Student: What surface of the target does this binder cover?

Tutor: A mostly helical face of a PRD domain-containing protein from Eubacteriales, along with an adjoining loop. It mixes aromatic and aliphatic side chains with charges of both signs. All structures and binding effects we discuss are computed predictions, not measurements.

Student: Here is the target sequence: MVVLAFFVFFFRKKRGIWLGNFIVRRILNNNAFVSTDEQGQEIVVMGKGIVFQKSAGDRVPFARAEQVFQLSQENTSRFQELIARIPMNYMVLSEKIIQMAEDKLGKKLDESIYITITDHIYSAVQRYQNGLVIRNTMRWEIQRYYPDEYAVGLQAAQIIREALSVSFAEDEAAFMALHFVNAETGIEIGQMYEVTELIHAICDLVHQHFQMDFDTTSMAYYRFLTHVKFFAQRLMLGTYYEDDDSELLDAVRSKHPEAYACTQKIAAYIAKTRGQKLGEEEELYLTVHIARVAKS

And here is the starting minibinder: MSLRALASQISVAMRALRRADRDDDVSKDVIDMHADRLRNLLFVFFVKAKQENNPEALRLYHRVKRTFRSFVKRVLEDDEDDDDQ

Predicted starting complex, target first:
């Protein structure tokens, strides 16, 4: 979305058939203004000193833009407010971090991350420069259950160090990881303790039922953990049940009775601690994944 | 995320799953990862379609889910093969 809008404007320029200008709708700061695209949707145009001697209604050549952002209508107001109050270099830095994160994770991140991670980085740098250290109380759980996002968080901290001479503690990698998880899943950062506790409880129940230790470096564990993380995400969204899958569940129960017994322990735990009843589809998939990890 | 954006992601995930399933060189683990992603996207889509009371979205959900359920049944049959090398 954001990257696409940037490509559209540069592609028009390179083809030599577009000698157009942005029309300034509203100035945000010395380096940014609001304009519109051809469909009348708001865009944010950024460049060093781009609004020098400009006012609303004035024209700015496309060539002057260093970055062009177009967020959904839901996020446009929040994004413009952020841009108005932070230095432009933080948005440049955030774009670099987000691109690196998407490449490493192999996933598109929700556009809201342009707002949330930028605001976080700005605040984190301000705290660092004032000598304040804030610990992440979930750092161990994030490292354990979200190792890919944590690793990307360490790389993000290195990018910030190189750009701004700020040497963050490892707790900052955990904070960065929470923003990546939020942009991947929609799980609010405030819910992350509950999510990691649930993942841990499920892993413990499997461990106890089969008297097995997970090899946390194995593909089998990675696959199982990936499924449990999706399952936990669905539980956070609440209980929505469709028609049952009783014929498939019956087949899985007959084939994998010990894995089904473990699933029943997990279902009982969730009913007791969360008041949620698992649907037959959830029991089906959980049984299949437990059977697979226990077989390995 | 909007129903429209979710539908686009489901479409991409469906194509990725079908491509992986057709490729004999792709491991079962990779196929399973695509399936898990698609199933999760379908659930998120369903929740939002119910919250918005959108019958067209619910019809799309059921169509895609029927196709996906057939795929799961085949995966379960593959797991029963004790002769794998």
């Amino acid at each position: 979305m954001v990257v696409l809008a940037f490509f559209v404007f540069f592609f028009r320029k390179k083809r030599g058939i577009w000698l157009g200008n942005f029309i300034v709708r509203r100035i945000l700061n010395n380096n940014a203004f609001v304009s519109t695209d051809e469909q009348g949707q708001e865009i944010v145009v950024m460049g060093k000193g781009i609004v020098f001697q400009k006012s609303a209604g004035d024209r700015v050549p496309f060539a002057r833009a260093e970055q062009v952002f177009q967020l959904s209508q839901e996020n446009t107001s929040r994004f413009q407010e952020l841009i108005a109050r932070i230095p432009m270099n933080y948005m440049v830095l955030s774009e670099k971090i987000i691109q690196m994160a998407e490449d490493k994770l192999g996933k598109k991140l929700d556009e809201s991350i342009y707002i949330t991670i930028t605001d976080h980085i700005y605040s984190a740098v301000q705290r660092y420069q004032n000598g304040l250290v804030i610990r992440n109380t979930m750092r161990w759980e994030i490292q354990r259950y979200y190792p890919d996002e944590y690793a990307v968080g360490l790389q993000a901290a290195q990018i910030i160090r190189e750009a701004l001479s700020v040497s963050f503690a490892e707790d900052e990698a955990a904070f960065m990881a929470l923003h990546f998880v939020n942009a991947e899943t929609g799980i609010e950062i405030g819910q992350m303790y509950e999510v990691t506790e649930l993942i841990h409880a499920i892993c413990d129940l499997v461990h106890q039922h089969f008297q097995m230790d997970f090899d946390t470096t194995s593909m089998a564990y990675y696959r199982f953990l990936t499924h449990v993380k999706f399952f936990a995400q669905r539980l956070m969204l609440g209980t929505y049940y469709e028609d049952d899958d009783s014929e498939l569940l019956d087949a899985v129960r007959s084939k994998h009775p010990e894995a089904y017994a473990c699933t029943q322990k997990i279902a009982a735990y969730i009913a007791k601690t969360r008041g949620q009843k698992l649907g037959e589809e959830e029991e089906l998939y959980l049984t299949v994944h437990i059977a697979r990890v226990a077989k390995s | 995320m909007s129903l429209r954006a979710l539908a686009s992601q489901i479409s991409v995930a469906m194509r990725a799953l079908r491509r992986a399933d057709r490729d004999d060189d792709v491991s079962k683990d990779v196929i399973d990862m695509h399936a898990d992603r698609l199933r999760n996207l379908l659930f998120v889509f369903f929740v939002k379609a119910k919250q918005e009371n959108n019958p067209e979205a619910l019809r799309l959900y059921h169509r895609v889910k029927r196709t996906f359920r057939s795929f799961v049944k085949r995966v379960l049959e593959d797991d029963e093969d004790d002769d794998d090398q």

How do they meet?

Tutor: The binder has 85 residues, so every number above 200 belongs to the target. Binder helix 2 runs from target R223 past F230 and R234 to the loop at Y240. Helix 3 lies against L248, E281, Y285 and R292. Each mutant is built on and compared with the reference, the best design so far.

Student: What does N40K/R69Y do?

Tutor: It is predicted to be strongly deleterious. In the reference, N40 on helix 2 rests against F230 and hydrogen-bonds to R234, while R69 on helix 3 touches L248 and forms a salt bridge with D245. The mutant cannot be placed reliably. Lysine may be repelled by R234, and tyrosine lacks the charge to pair with D245, so either could be responsible.

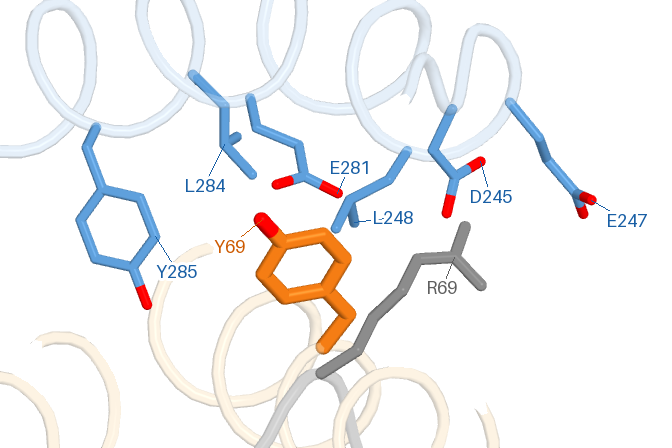
R69Y near target D245, L248 and Y285, with the old side chain gray, the new one orange and target residues blue. Dashes in these pictures mark polar contacts in a single prediction; the text follows the consensus of the predictions, so the two can differ.

Student: And N40L/Y61F?

Tutor: This pair is also predicted to be strongly deleterious, and its binding geometry is uncertain. Leucine cannot reproduce the hydrogen bond from N40 to R234. Y61 on helix 3 only grazes E242, which makes position 40 the likelier cause, though that is an inference.

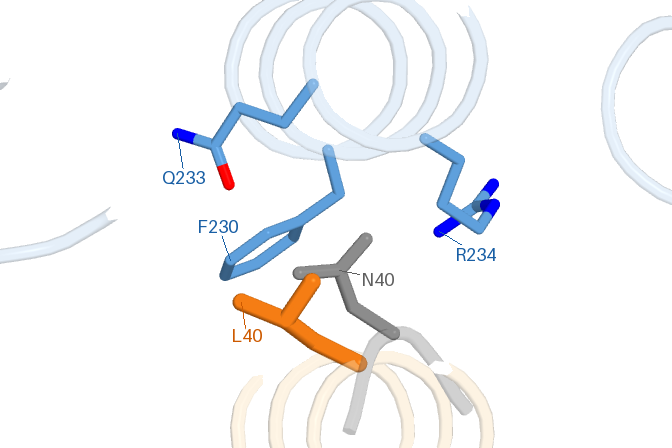
N40L beside target F230, Q233 and R234.

Student: What about F43N/K65M?

Tutor: The predicted effect is severely deleterious. F43 on helix 2 normally lies against R234 and L237, and K65 on helix 3 pairs with E281. No dependable complex emerges, but asparagine offers much less nonpolar surface and methionine has no charge, so both interactions plausibly suffer.

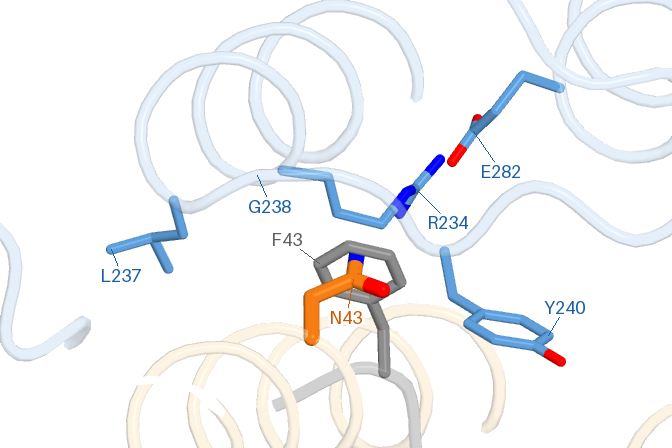
F43N among target R234, L237 and Y240.

Student: How does Q51E/E80D fare?

Tutor: It is predicted to be neutral. Position 51 on helix 2 just brushes Y240 with either side chain. On helix 3, D80 keeps the contact E80 has with K255 and adds a salt bridge to it, and binder D84 gains one too. Such peripheral ion pairs may be worth little in competition with water. The starting design remains the reference.

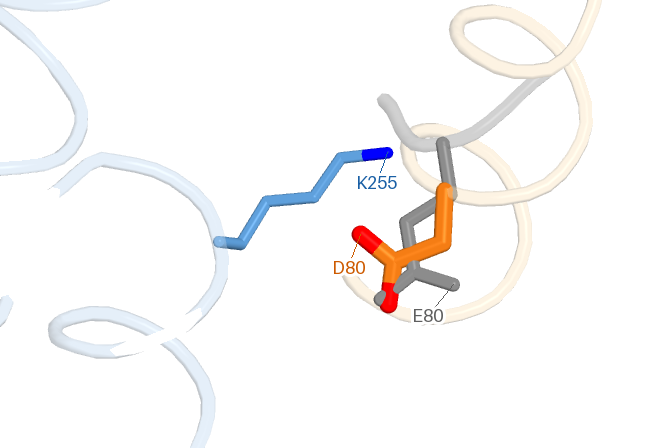
E80D next to target K255.

Student: What happens with D29Q alone?

Tutor: It is predicted to be deleterious. D29 on helix 2 sits against M219 and R223, whereas the glutamine mutant has no trustworthy placement. A negative charge probably suits the neighbourhood of R223, although the extra length could also matter.

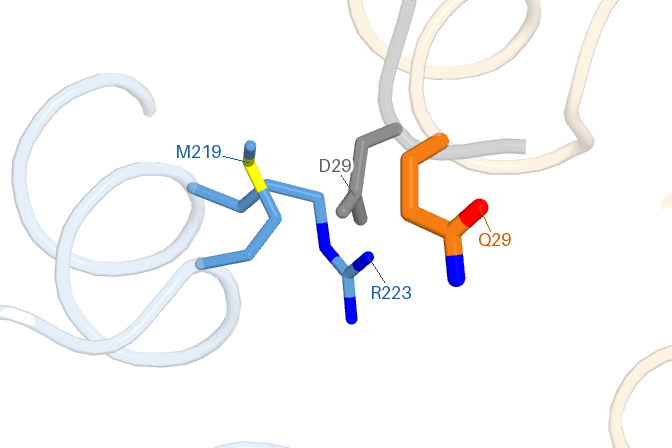
D29Q beside target M219 and R223.

Student: And V44K/R69E?

Tutor: A strongly deleterious effect is predicted. V44 on helix 2 lightly touches L237, and R69 pairs with D245. The new contacts are unresolved. Lysine would bring a charge near a leucine, and glutamate would face another acid, so each is a possible cause.

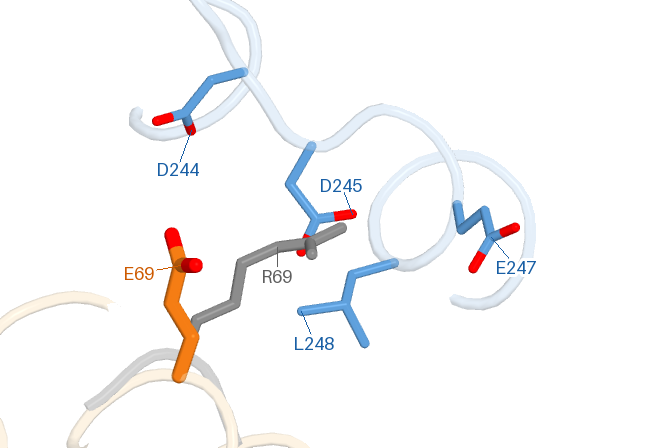
R69E near target D244, D245, E247 and L248.

Student: What comes of D32E/R39V?

Tutor: It is predicted to be deleterious. On helix 2, E32 keeps the salt bridge D32 makes with R292 and adds one to R223. V39 retains contact with Y285 but loses the arginine's contact with E281 and its bridge to E282. Binder F43 also shifts from L237 toward those residues. The losses seem to outweigh both the new bridge and any relief from removing a positive charge near R234.

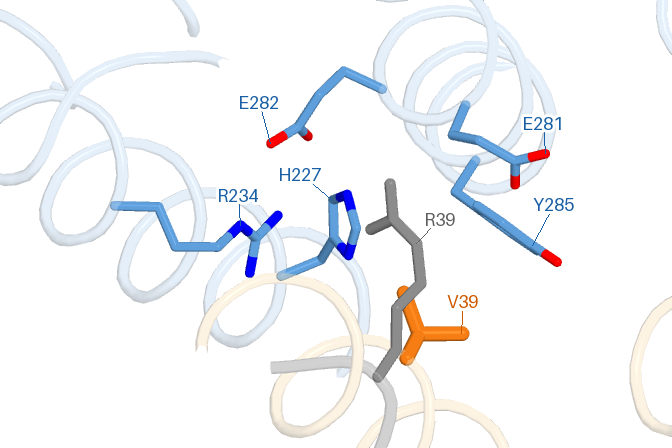
R39V among target R234, E281, E282 and Y285.

Student: What about A5Q/D36M?

Tutor: This mutant is predicted to be beneficial and becomes the reference, with both substitutions kept. Position 5 on helix 1 has no lasting target contact before or after. On helix 2, D36 pairs with R223 and touches F230, whereas M36 nestles among R223, T226, H227, F230 and H289. Filling this partly aromatic pocket with a flexible, nonpolar chain probably repays the lost salt bridge, though D36M is not assessed alone.

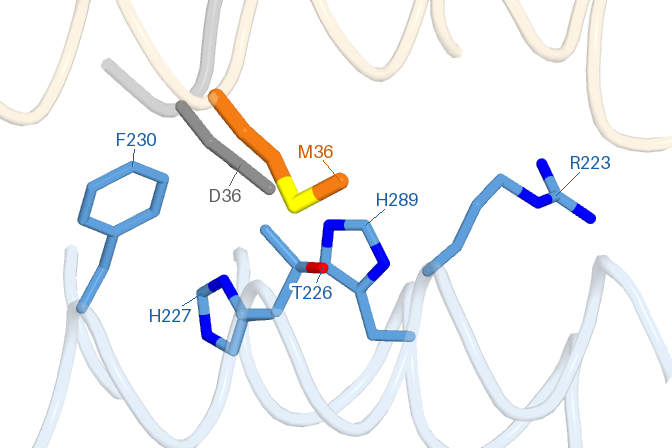
D36M among target R223, T226, H227, F230 and H289.

Student: How does M36Q/V47I compare with that?

Tutor: It is predicted to be strongly deleterious. Q36 reaches the same neighbours as methionine and even hydrogen-bonds to the backbone of R223 and H227. Farther along helix 2, I47 touches Y240 just as valine does. Elsewhere, binder K65 loses a bridge to E242 while D84 gains one to K255. These contacts do not readily explain so large a drop. Stripping water from a polar amide may be costly, and the bulkier isoleucine could contribute.

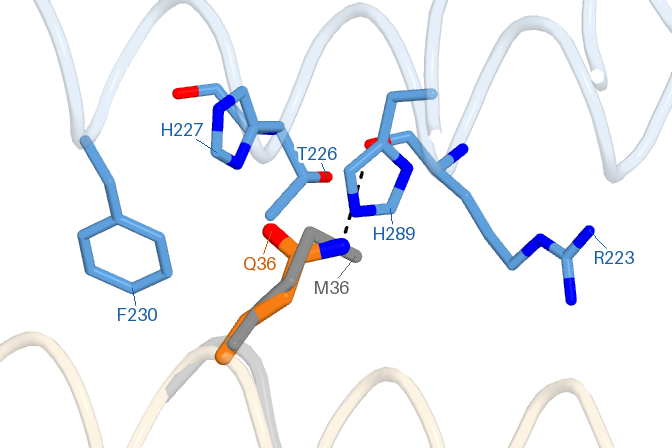
M36Q with target R223, T226, H227, F230 and H289.

Student: And D32N/E80A?

Tutor: The prediction is again strongly deleterious. In this reference, D32 bridges both R223 and R292, but N32 only skims R223. A80 keeps little of the glutamate's contact with K255, and the K65 bridge to E242 disappears. Asparagine is close to aspartate in size, which suggests that charge matters between the two arginines, though E80A may share the blame.

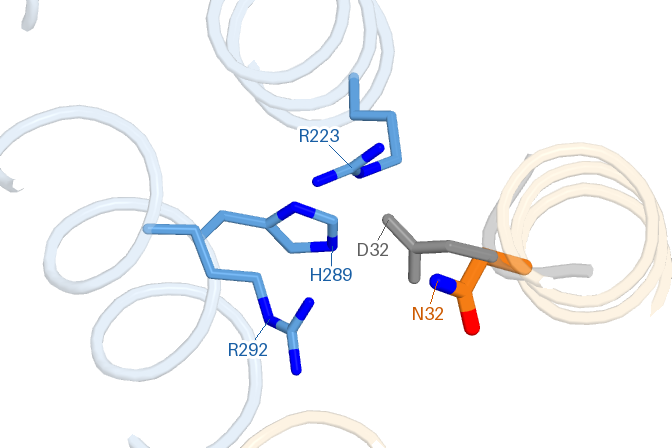
D32N near target R223, H289 and R292.

Student: What does M36I/L76K do?

Tutor: It is predicted to be severely deleterious, with no reliable bound arrangement. Isoleucine branches close to the backbone and may not reach into the pocket that M36 fills. L76 on helix 3 lightly touches V288, a nonpolar neighbour that may disfavor lysine. The two effects cannot be separated.

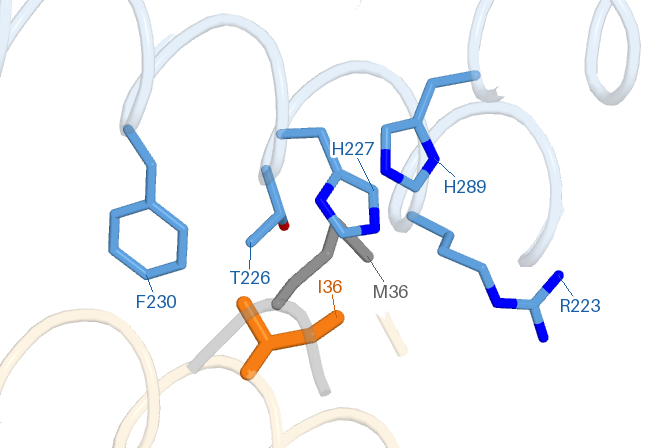
M36I amid target R223, T226, H227, F230 and H289.

Student: How about R69K/D79Q?

Tutor: The pair is predicted to be beneficial, and both substitutions enter the reference. On helix 3, K69 gives up the salt bridge to D245 and only grazes D244, D245 and E281. Q79 replaces a salt bridge to R292 with a hydrogen bond. Binder D84 gains a bridge to K255, while F46 and V47 lose Y240 and K65 loses E242. With more lost than gained, the contacts leave this improvement unexplained.

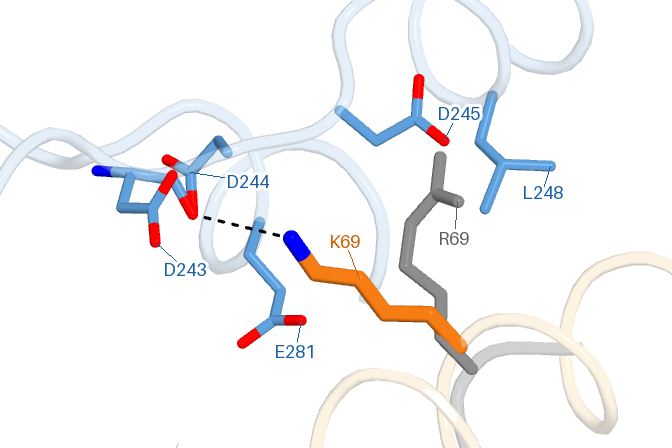
R69K near target D244, D245, L248 and E281.

Student: What happens with N40H?

Tutor: It is predicted to be beneficial and is carried forward. H40 preserves the asparagine's contact with F230 and its hydrogen bonds, which in this reference reach Q233 and R234, and it adds packing against Q233. Binder V47 regains Y240 and Q51 hydrogen-bonds to it, though R39 loses some packing with E281. This substitution stands alone, so it earns the credit. The ring probably adds surface while keeping a hydrogen-bonding pattern that neither leucine nor lysine can supply.

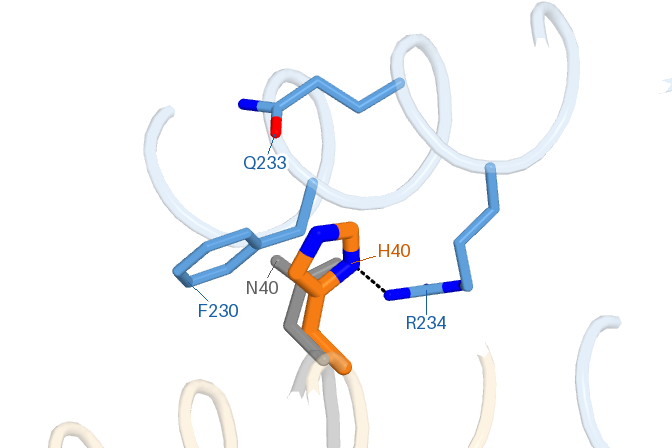
N40H beside target F230, Q233 and R234.

Student: And E80D by itself?

Tutor: Its predicted effect is neutral, so E80 stays. Aspartate again adds a salt bridge to the existing K255 contact, and binder Q79 settles against R292. As with Q51E/E80D, either acid seems to serve.

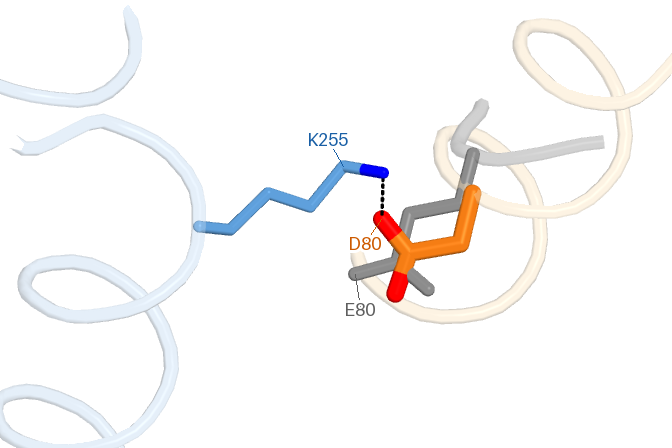
E80D alongside target K255.

Student: What does Y61H do?

Tutor: It is predicted to be neutral and is not kept. Y61 has no persistent target contact in this reference, while H61 rests against Y241 and hydrogen-bonds to it. Binder F43 and K65 also reach Y241, but F46 loses E242, and V47 and Q51 lose Y240. One set of loop contacts appears to replace another of similar value.

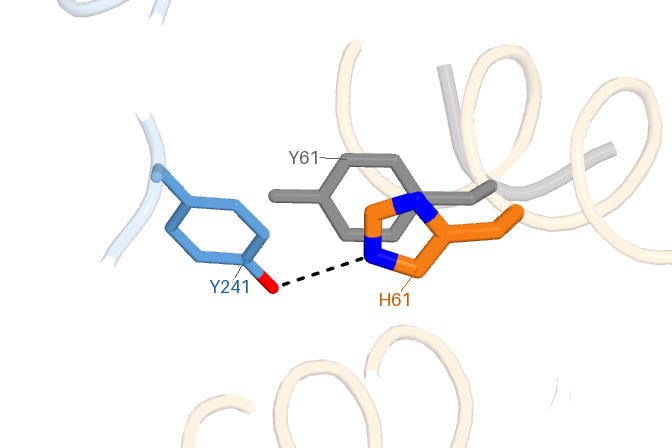
Y61H next to target Y241.

Student: Which design is best overall?

Tutor: The one carrying A5Q/D36M/N40H/R69K/D79Q. Together these substitutions are predicted to be strongly beneficial relative to the start, and the interface is modelled with confidence.

Its sequence is: MSLRQLASQISVAMRALRRADRDDDVSKDVIDMHAMRLRHLLFVFFVKAKQENNPEALRLYHRVKRTFKSFVKRVLEDQEDDDDQ

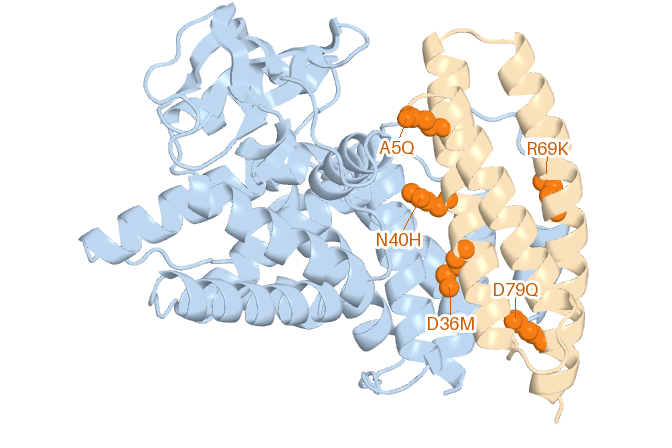
The whole final complex, with the target pale blue, the binder pale orange and side chains that differ from the start as orange spheres.

Student: So what does this target want from a binder?

Tutor: The predictions favor an interface centred on binder helix 2. That means flexible, nonpolar methionine at 36, in the pocket lined by H227, F230 and H289, and histidine at 40, which both packs and hydrogen-bonds. They also favor acids at 29 and 32, facing R223 and, for 32, R292. Arginine at 39 and lysine at 65 complement the acidic E281 and E282 patch, and phenylalanine at 43 covers R234 and L237. Lysine at 69 and glutamine at 79 are favored as a pair, while 80 accepts either acid and 61 takes tyrosine or histidine.

The predictions argue against glutamine or isoleucine at 36, lysine or leucine at 40, neutralizing 29, 32 or 65, shrinking 39 or 43, removing the positive charge at 69, and putting lysine at 44 or 76. Most of those warnings come from double mutants, so the individual blame is inferred. An extra salt bridge or hydrogen bond does not by itself ensure better predicted binding.